The target is the nematode multifunctional methyltransferase subunit TRM112-like protein.

Target sequence: MKLLVHNFLSSKFLKGVLNGYPLKLVATKVTRQETDFQPAFLVRMVPRLDWAALRMATQSVVPDLVLPEALPDQWESDEPFLRSIHRALMETEIEEGVLQCPETGREFTISEGIPNMLAREDELA

Starting binder: GRKIKELLFEAFMMMLDNFIDFMDDFTKDEKDDDASEDDYKMFQKMLKMLKKFEKFFDEIEKEE

Predicted starting complex, target first:
């Protein structure tokens, strides 16, 4: 699972869950997978992210990468900044771990980089 | 070749854009709390497809 995908995952579809976001991430195996740097994509993508959720996940699984609390001025042309985002979003792979609903504690296993978000019909809102 | 690799990367980027648009409708819109069983099964299929595409693209990148 990439951190980009994590940023958009929610457990709001479960009974008794108001927000279900962000999912708590407990990574047991993390790898780095180098990919081509695509600044135009990052410029389009960053405004669609929940920045606080990305910072928290990055601190948890990429502790040597510090993202700023807010987007810096002229960040769209700041290549070092865009490369930090690229490393966090696109090059960080959670191979094994758990996603946990922040309200109920319902767990979703990550296996081979794929979170299993399937739920029983009686769990659905 | 390099042109094919660029086209596959652009296809992957479009697939991510579509996934994000789906998730915005599915989970972050407060008016769409009533997702159908088929919608969240599609969500799981999209996660699997994204992973397969990532693995395929990563294999092509390593051939350089």
């Amino acid at each position: 699972m990439k951190l980009l995908v994590h940023n958009f995952l929610s457990s709001k579809f479960l009974k008794g869950v108001l927000n279900g976001y962000p999912l708590k991430l407990v990574a047991t195996k993390v790898t780095r997978q180098e990919t081509d740097f695509q600044p135009a994509f990052l410029v389009r993508m960053v405004p669609r992210l929940d920045w606080a959720a990305l910072r928290m996940a990055t601190q948890s699984v990429v502790p040597d990468l510090v993202l700023p609390e807010a987007l810096p001025d002229q960040w769209e042309s700041d290549e070092p900044f865009l490369r930090s985002i690229h490393r966090a979003l696109m090059e960080t792979e959670i191979e094994e771990g758990v996603l946990q609903c922040p309200e109920t504690g319902r767990e979703f296993t990550i296996s081979e980089g794929i979170p299993n978000m399937l739920a029983r019909e009686d769990e659905l809102a | 070749g390099r042109k094919i690799k660029e086209l596959l990367f652009e296809a992957f980027m479009m697939m991510l854009d579509n996934f994000i648009d789906f998730m915005d409708d599915f989970t972050k819109d407060e008016k769409d709390d009533d997702a159908s069983e088929d919608d969240y099964k599609m969500f799981q299929k999209m996660l699997k497809m994204l992973k397969k595409f990532e693995k395929f693209f990563d294999e092509i990148e390593k051939e350089e």

Every structure and outcome here is a computed prediction of the interface, and none is a lab measurement.

## Round 1: Phe12Tyr and Lys41Glu

Against the starting design, Phe12Tyr with Lys41Glu is predicted to make a better binder. In the binder's first helix, Phe12 only grazes target Met90, whereas Tyr12 settles against it. In the second helix, Lys41 has no lasting partner and Glu41 just brushes target Leu118. Neither swap can claim the gain alone, and both go into the new incumbent.

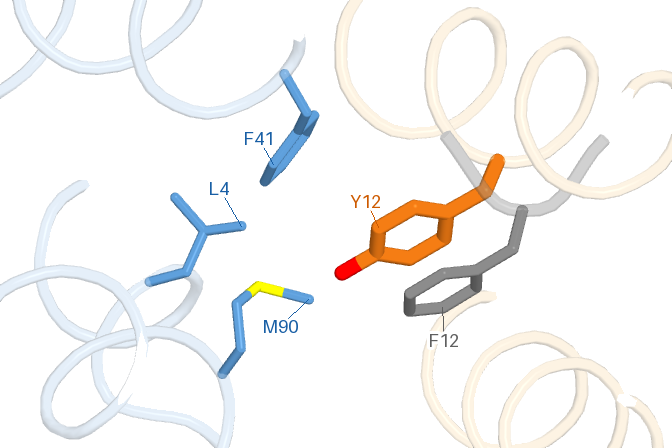
Phe12Tyr near target Leu4, Phe41 and Met90, with the old side chain gray, the new one orange and target residues blue. Here and below, any dashes link polar atoms that lie close in one sampled model; the description keeps to bonds found in a majority of the models.

## Round 2: Asp33Glu and Ala35Val

The binder's loop is changed by Asp33Glu and Ala35Val, with no net effect on predicted binding. Neither acid at position 33 holds on to the target, and position 35 trades a glancing contact with target Phe13 for one with Ala125. Such marginal contacts probably count for little. The incumbent stays.

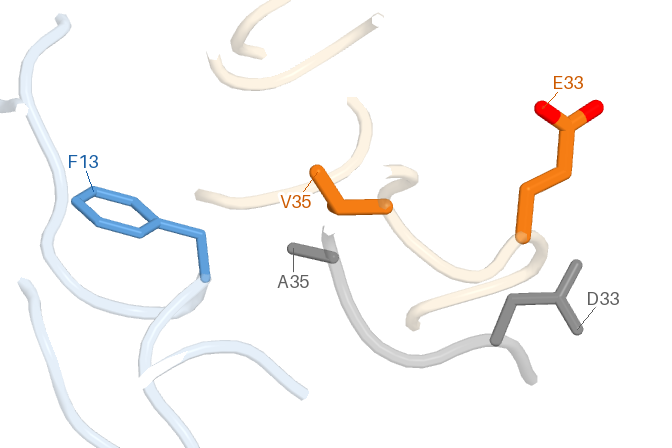
Ala35Val and Asp33Glu, shown with target Phe13.

## Round 3: Phe43His

Introduce Phe43His and what you get is no real shift in modelled binding. Phe43, in the second helix, lies against target Leu9, Phe13 and Met117, and the more polar histidine keeps none of these contacts. Binder Met13 and Leu16 pick up target Met90, which may compensate. The swap is not kept.

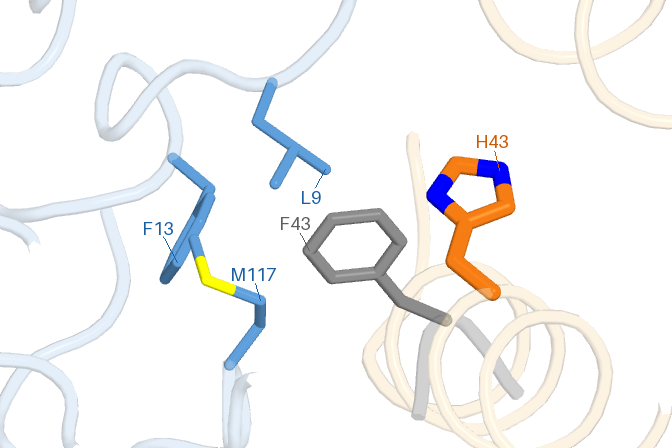
Phe43His beside target Leu9, Phe13 and Met117.

## Round 4: Tyr12His and Glu61Ala

The Tyr12His and Glu61Ala changes together are about neutral for predicted binding. His12 lets go of target Met90. Near the binder's C-terminus, Glu61 hydrogen-bonds to the backbone of target Asp36 but also sits near its negative charge, so alanine removes an attraction and a repulsion that may roughly cancel. The incumbent stands.

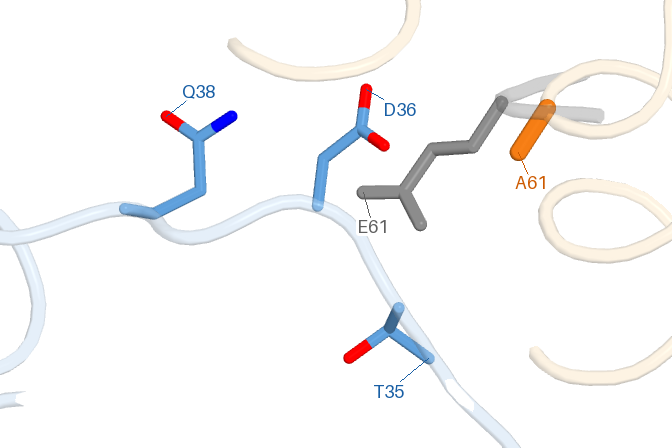
Glu61Ala with target Thr35, Asp36 and Gln38.

## Round 5: Lys31Glu, Glu37Phe and Tyr40Leu

Incorporating Lys31Glu, Glu37Phe and Tyr40Leu is expected to boost affinity. In the binder's loop, Glu31 gives up the lysine's hydrogen bonds to the backbone of target Lys12, Leu14 and Val17. Early in the second helix, Phe37 rests on target Glu121, where Glu37 touched Leu124. Leu40 keeps the tyrosine's packing with target Phe13 and Ala119, exchanges Leu124 for Leu118, and drops a backbone hydrogen bond.

Nonpolar side chains plausibly suit this greasy patch, though no swap is tested alone. All three carry forward.

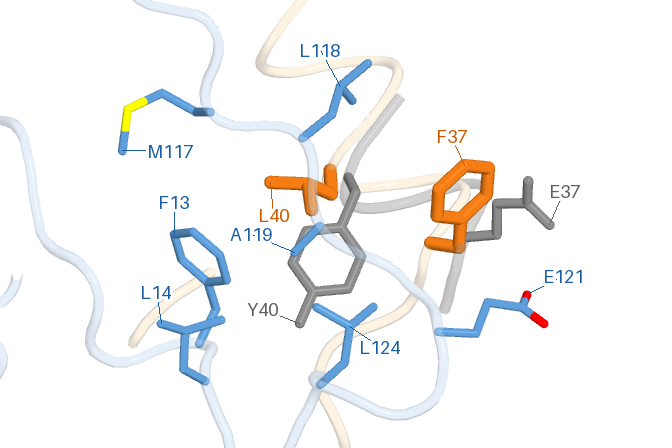
Tyr40Leu and Glu37Phe among target Phe13, Leu118, Ala119, Glu121 and Leu124.

## Round 6: Leu40Phe

Against the incumbent, Leu40Phe is predicted to leave a much poorer binder. Phe40 keeps the leucine's contacts with target Phe13, Leu118 and Ala119 and even adds Met117, so the contacts don't explain the drop. A rigid ring may fit awkwardly, although tyrosine sat here in earlier designs with different neighbours. Leu40 stays.

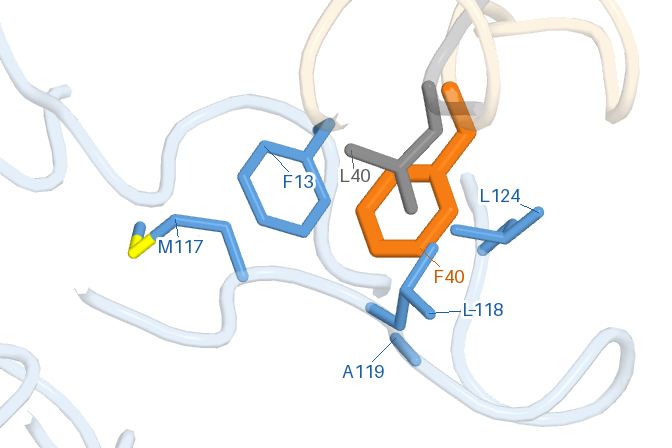
Leu40Phe with target Phe13, Met117, Leu118, Ala119 and Leu124.

## Round 7: Asp17Glu, Thr27Glu and Leu47Arg

The binder is changed by Asp17Glu, Thr27Glu and Leu47Arg, and what follows is a severe impairment of predicted binding. No reliable bound arrangement emerges, so the new contacts can't be read. In the incumbent, Asp17 forms salt bridges with target Arg44 and Arg48, Thr27 leans on target Lys12, and Leu47 on target Met117. Putting arginine's charge against a nonpolar surface is a plausible culprit, but any of the three could contribute. All are discarded.

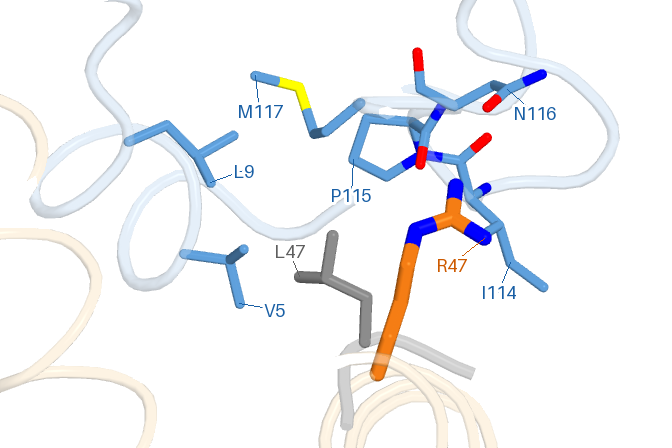
Leu47Arg laid onto the earlier design's pose, near target Val5, Leu9, Pro115 and Met117.

## Round 8: Met23Val

Introduce Met23Val and you get an improvement in predicted binding. From the first helix, Met23 reaches target Leu9 and Ser10, while the shorter valine meets Phe8 instead. Binder Phe37 also gains target Leu124, though Lys5 loses its salt bridge to target Asp36. A compact, less flexible side chain may seat this helix more comfortably. Val23 joins the incumbent.

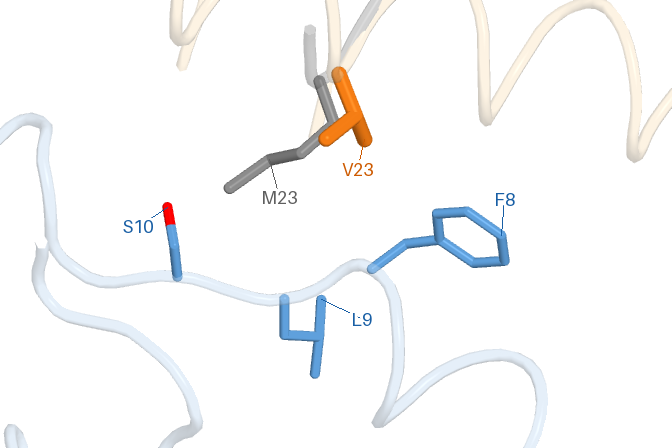
Met23Val next to target Phe8, Leu9 and Ser10.

## Round 9: Leu40Glu and Lys48Met

The Leu40Glu and Lys48Met changes together badly hurt modelled binding. Glu40 still contacts target Phe13 and Leu118 and hydrogen-bonds to the Ala119 backbone, but one bond probably can't repay the cost of taking a carboxylate out of water. Further along the helix, Met48 only skims target Ile114, which the lysine lay against. The blame can't be divided, and neither swap is kept.

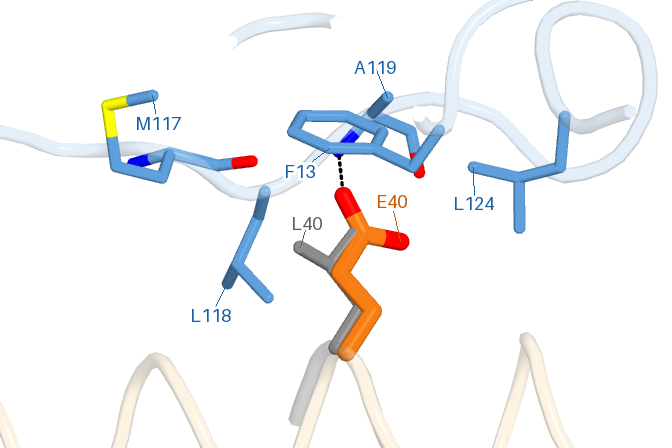
Leu40Glu among target Phe13, Met117, Leu118, Ala119 and Leu124.

## Round 10: Ile20Leu

Incorporating Ile20Leu is expected to reduce affinity. Both isomers reach from the first helix to target Phe8, Met45 and Arg48, so the difference is presumably shape. Elsewhere, binder Phe9 loses target Phe41 and binder Leu47 loses target Pro115, suggesting that moving the branch point nudges both helices. Ile20 remains.

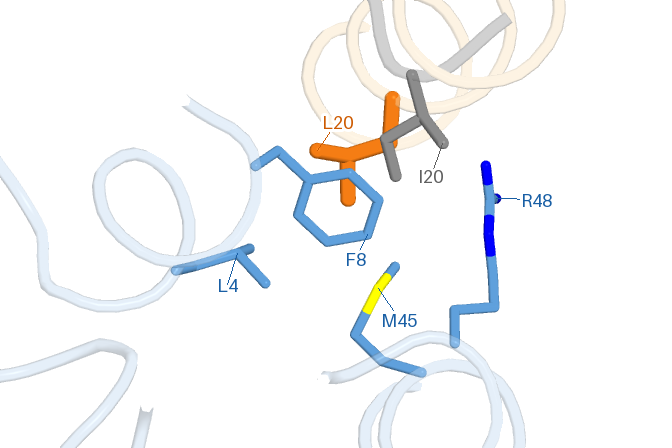
Ile20Leu with target Leu4, Phe8, Met45 and Arg48.

## Round 11: Phe9Met and Leu47Lys

Against the incumbent, Phe9Met with Leu47Lys is predicted to give a far poorer binder. The variant can't be placed on the target with confidence. The swaps remove a ring that lay on target Gln38 and Phe41, and a leucine that covered target Pro115 and Met117. As in round 7, a positive charge at position 47 accompanies the collapse, which is suggestive, though neither round isolates it. The incumbent holds.

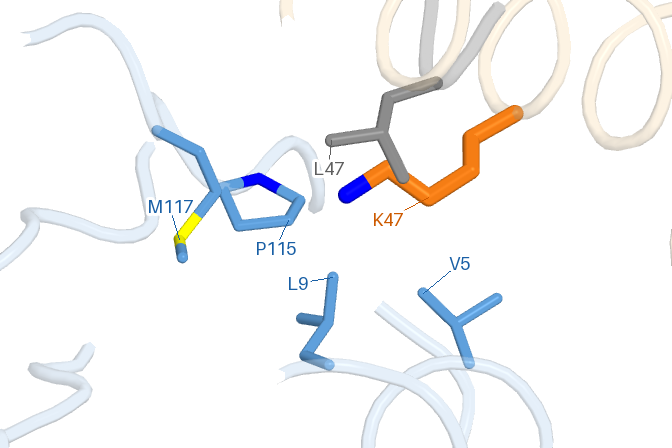
Leu47Lys near target Val5, Leu9, Pro115 and Met117.

## Round 12: Tyr12Leu and Phe26Ile

The binder is changed by Tyr12Leu and Phe26Ile, and predicted binding is impaired. Leu12 no longer reaches target Met90, and Ile26, late in the first helix, loses the ring-to-ring contact with target Phe13. Since round 4 gave up Tyr12 without evident cost, Phe26 looks the likelier loss, but that is an inference. Both swaps are dropped.

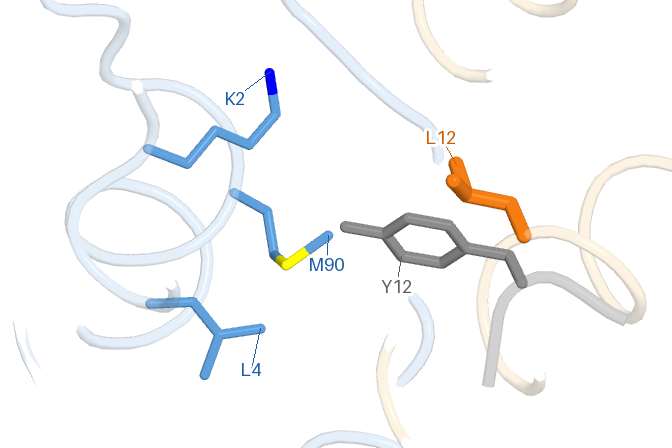
Tyr12Leu with target Lys2, Leu4 and Met90.

## Round 13: Glu54Gln

Introduce Glu54Gln and the result is a decline in computed binding. Glu54, in the second helix, lies against target Lys2 and close to the like-charged Glu93. Glutamine keeps the first contact and hydrogen-bonds to Glu93, which looks tidier. However, it offers no negative charge to Lys2, and binder Phe9 and Tyr12 lose target Phe41 and Met90, respectively. These losses may outweigh the new bond. Glu54 stays.

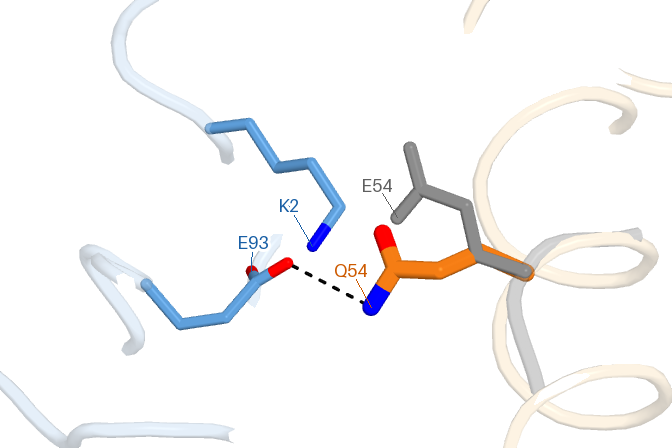
Glu54Gln between target Lys2 and Glu93.

## Round 14: Tyr12Lys

The Tyr12Lys change is roughly neutral for predicted binding. Lys12 leaves target Met90 and merely brushes Thr35, while nearby first-helix contacts reshuffle. This single swap suggests that the tyrosine's packing is dispensable, in line with round 4. The incumbent keeps Tyr12.

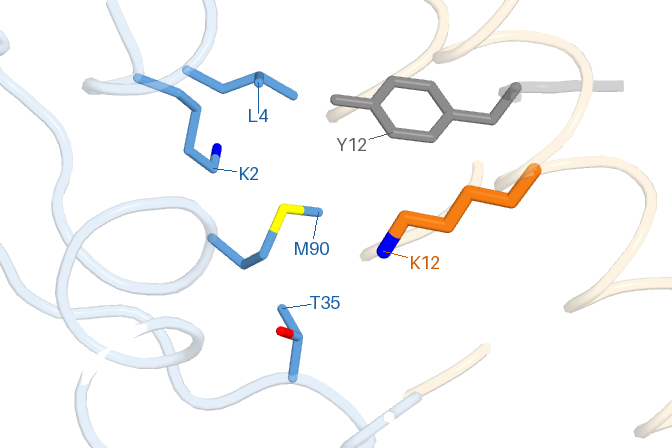
Tyr12Lys with target Lys2, Leu4, Thr35 and Met90.

## Round 15: Lys51Val

Incorporating Lys51Val is expected to boost affinity. Lys51, in the second helix, forms a salt bridge with target Glu93 and rests on Gly113 and Ile114. Valine gives up the bridge and nestles against target Met1 and Ile114. Binder Leu16, Leu40 and Leu47 also gain target Met45, Leu124 and Leu9, respectively. Closer nonpolar packing seems to be worth more here than the ion pair. Val51 is carried forward.

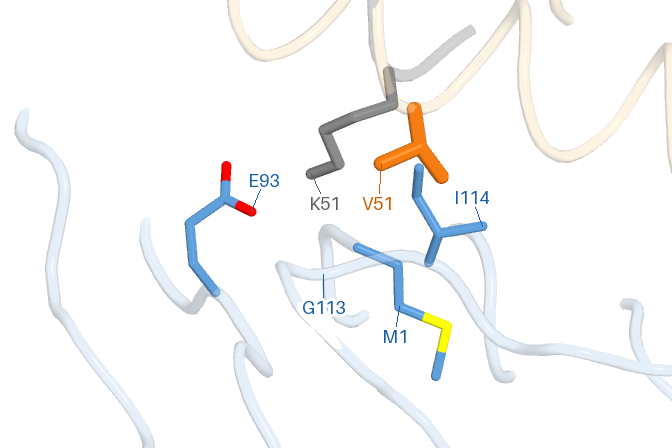
Lys51Val with target Met1, Glu93, Gly113 and Ile114.

## Round 16: Ser36Thr

Against the incumbent, Ser36Thr is predicted to leave binding essentially unchanged. Either loop residue only grazes target Leu124, so the extra methyl group apparently has little to work with. Ser36 stays.

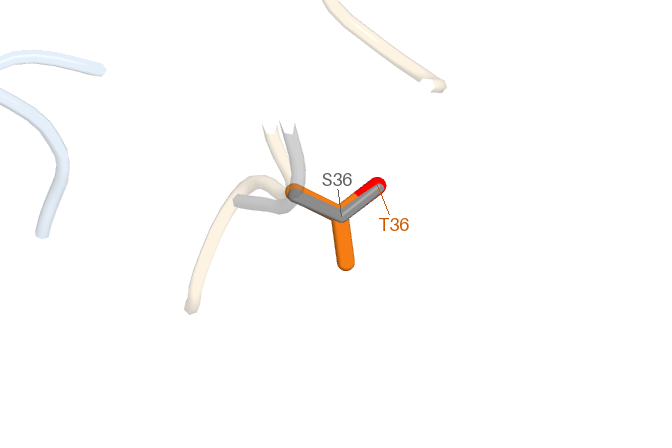
Ser36Thr, with no target residue near enough to be drawn.

## The resulting design

The best design is the incumbent from round 15, carrying Phe12Tyr, Met23Val, Lys31Glu, Glu37Phe, Tyr40Leu, Lys41Glu and Lys51Val. It is predicted to bind far better than the start, with a confidently modelled interface.

Final binder: GRKIKELLFEAYMMMLDNFIDFVDDFTKDEEDDDASFDDLEMFQKMLKMLVKFEKFFDEIEKEE

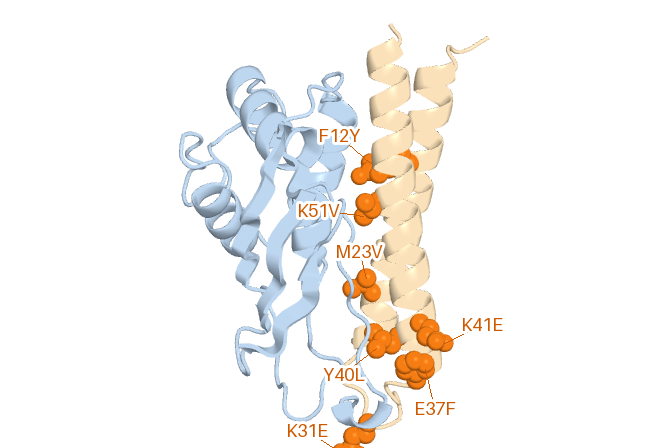
The whole final complex, with the target pale blue, the binder pale orange and side chains that differ from the start as orange spheres.

## What this target wants

The predictions favor two helices with well-fitted nonpolar faces. On the binder's first helix, that means isoleucine at 20 against target Phe8, Met45 and Arg48, and compact valine at 23. Phe9 and Leu16 cover target Phe41, Phe26 meets target Phe13, and Asp17 pairs with target Arg48, though none of these four is varied alone.

On the second helix, they favor leucine at 40, between target Phe13 and Leu118, and valine at 51, against target Met1 and Ile114. Leucine at 47 and an acid at 54, beside target Lys2, also look worth keeping. Phe37 covers target Glu121 and Leu124, and Gln44 hydrogen-bonds to the backbone of target Pro115 and Met117, but their individual worth is untested.

Binder positions 12, 33, 35, 36, 43 and 61 appear more forgiving. The predictions argue against phenylalanine at 40, leucine at 20 and glutamine at 54, and, less certainly, against charges at 40 or 47. On this target, a side chain's modelled fit seems to matter more than an extra contact or hydrogen bond.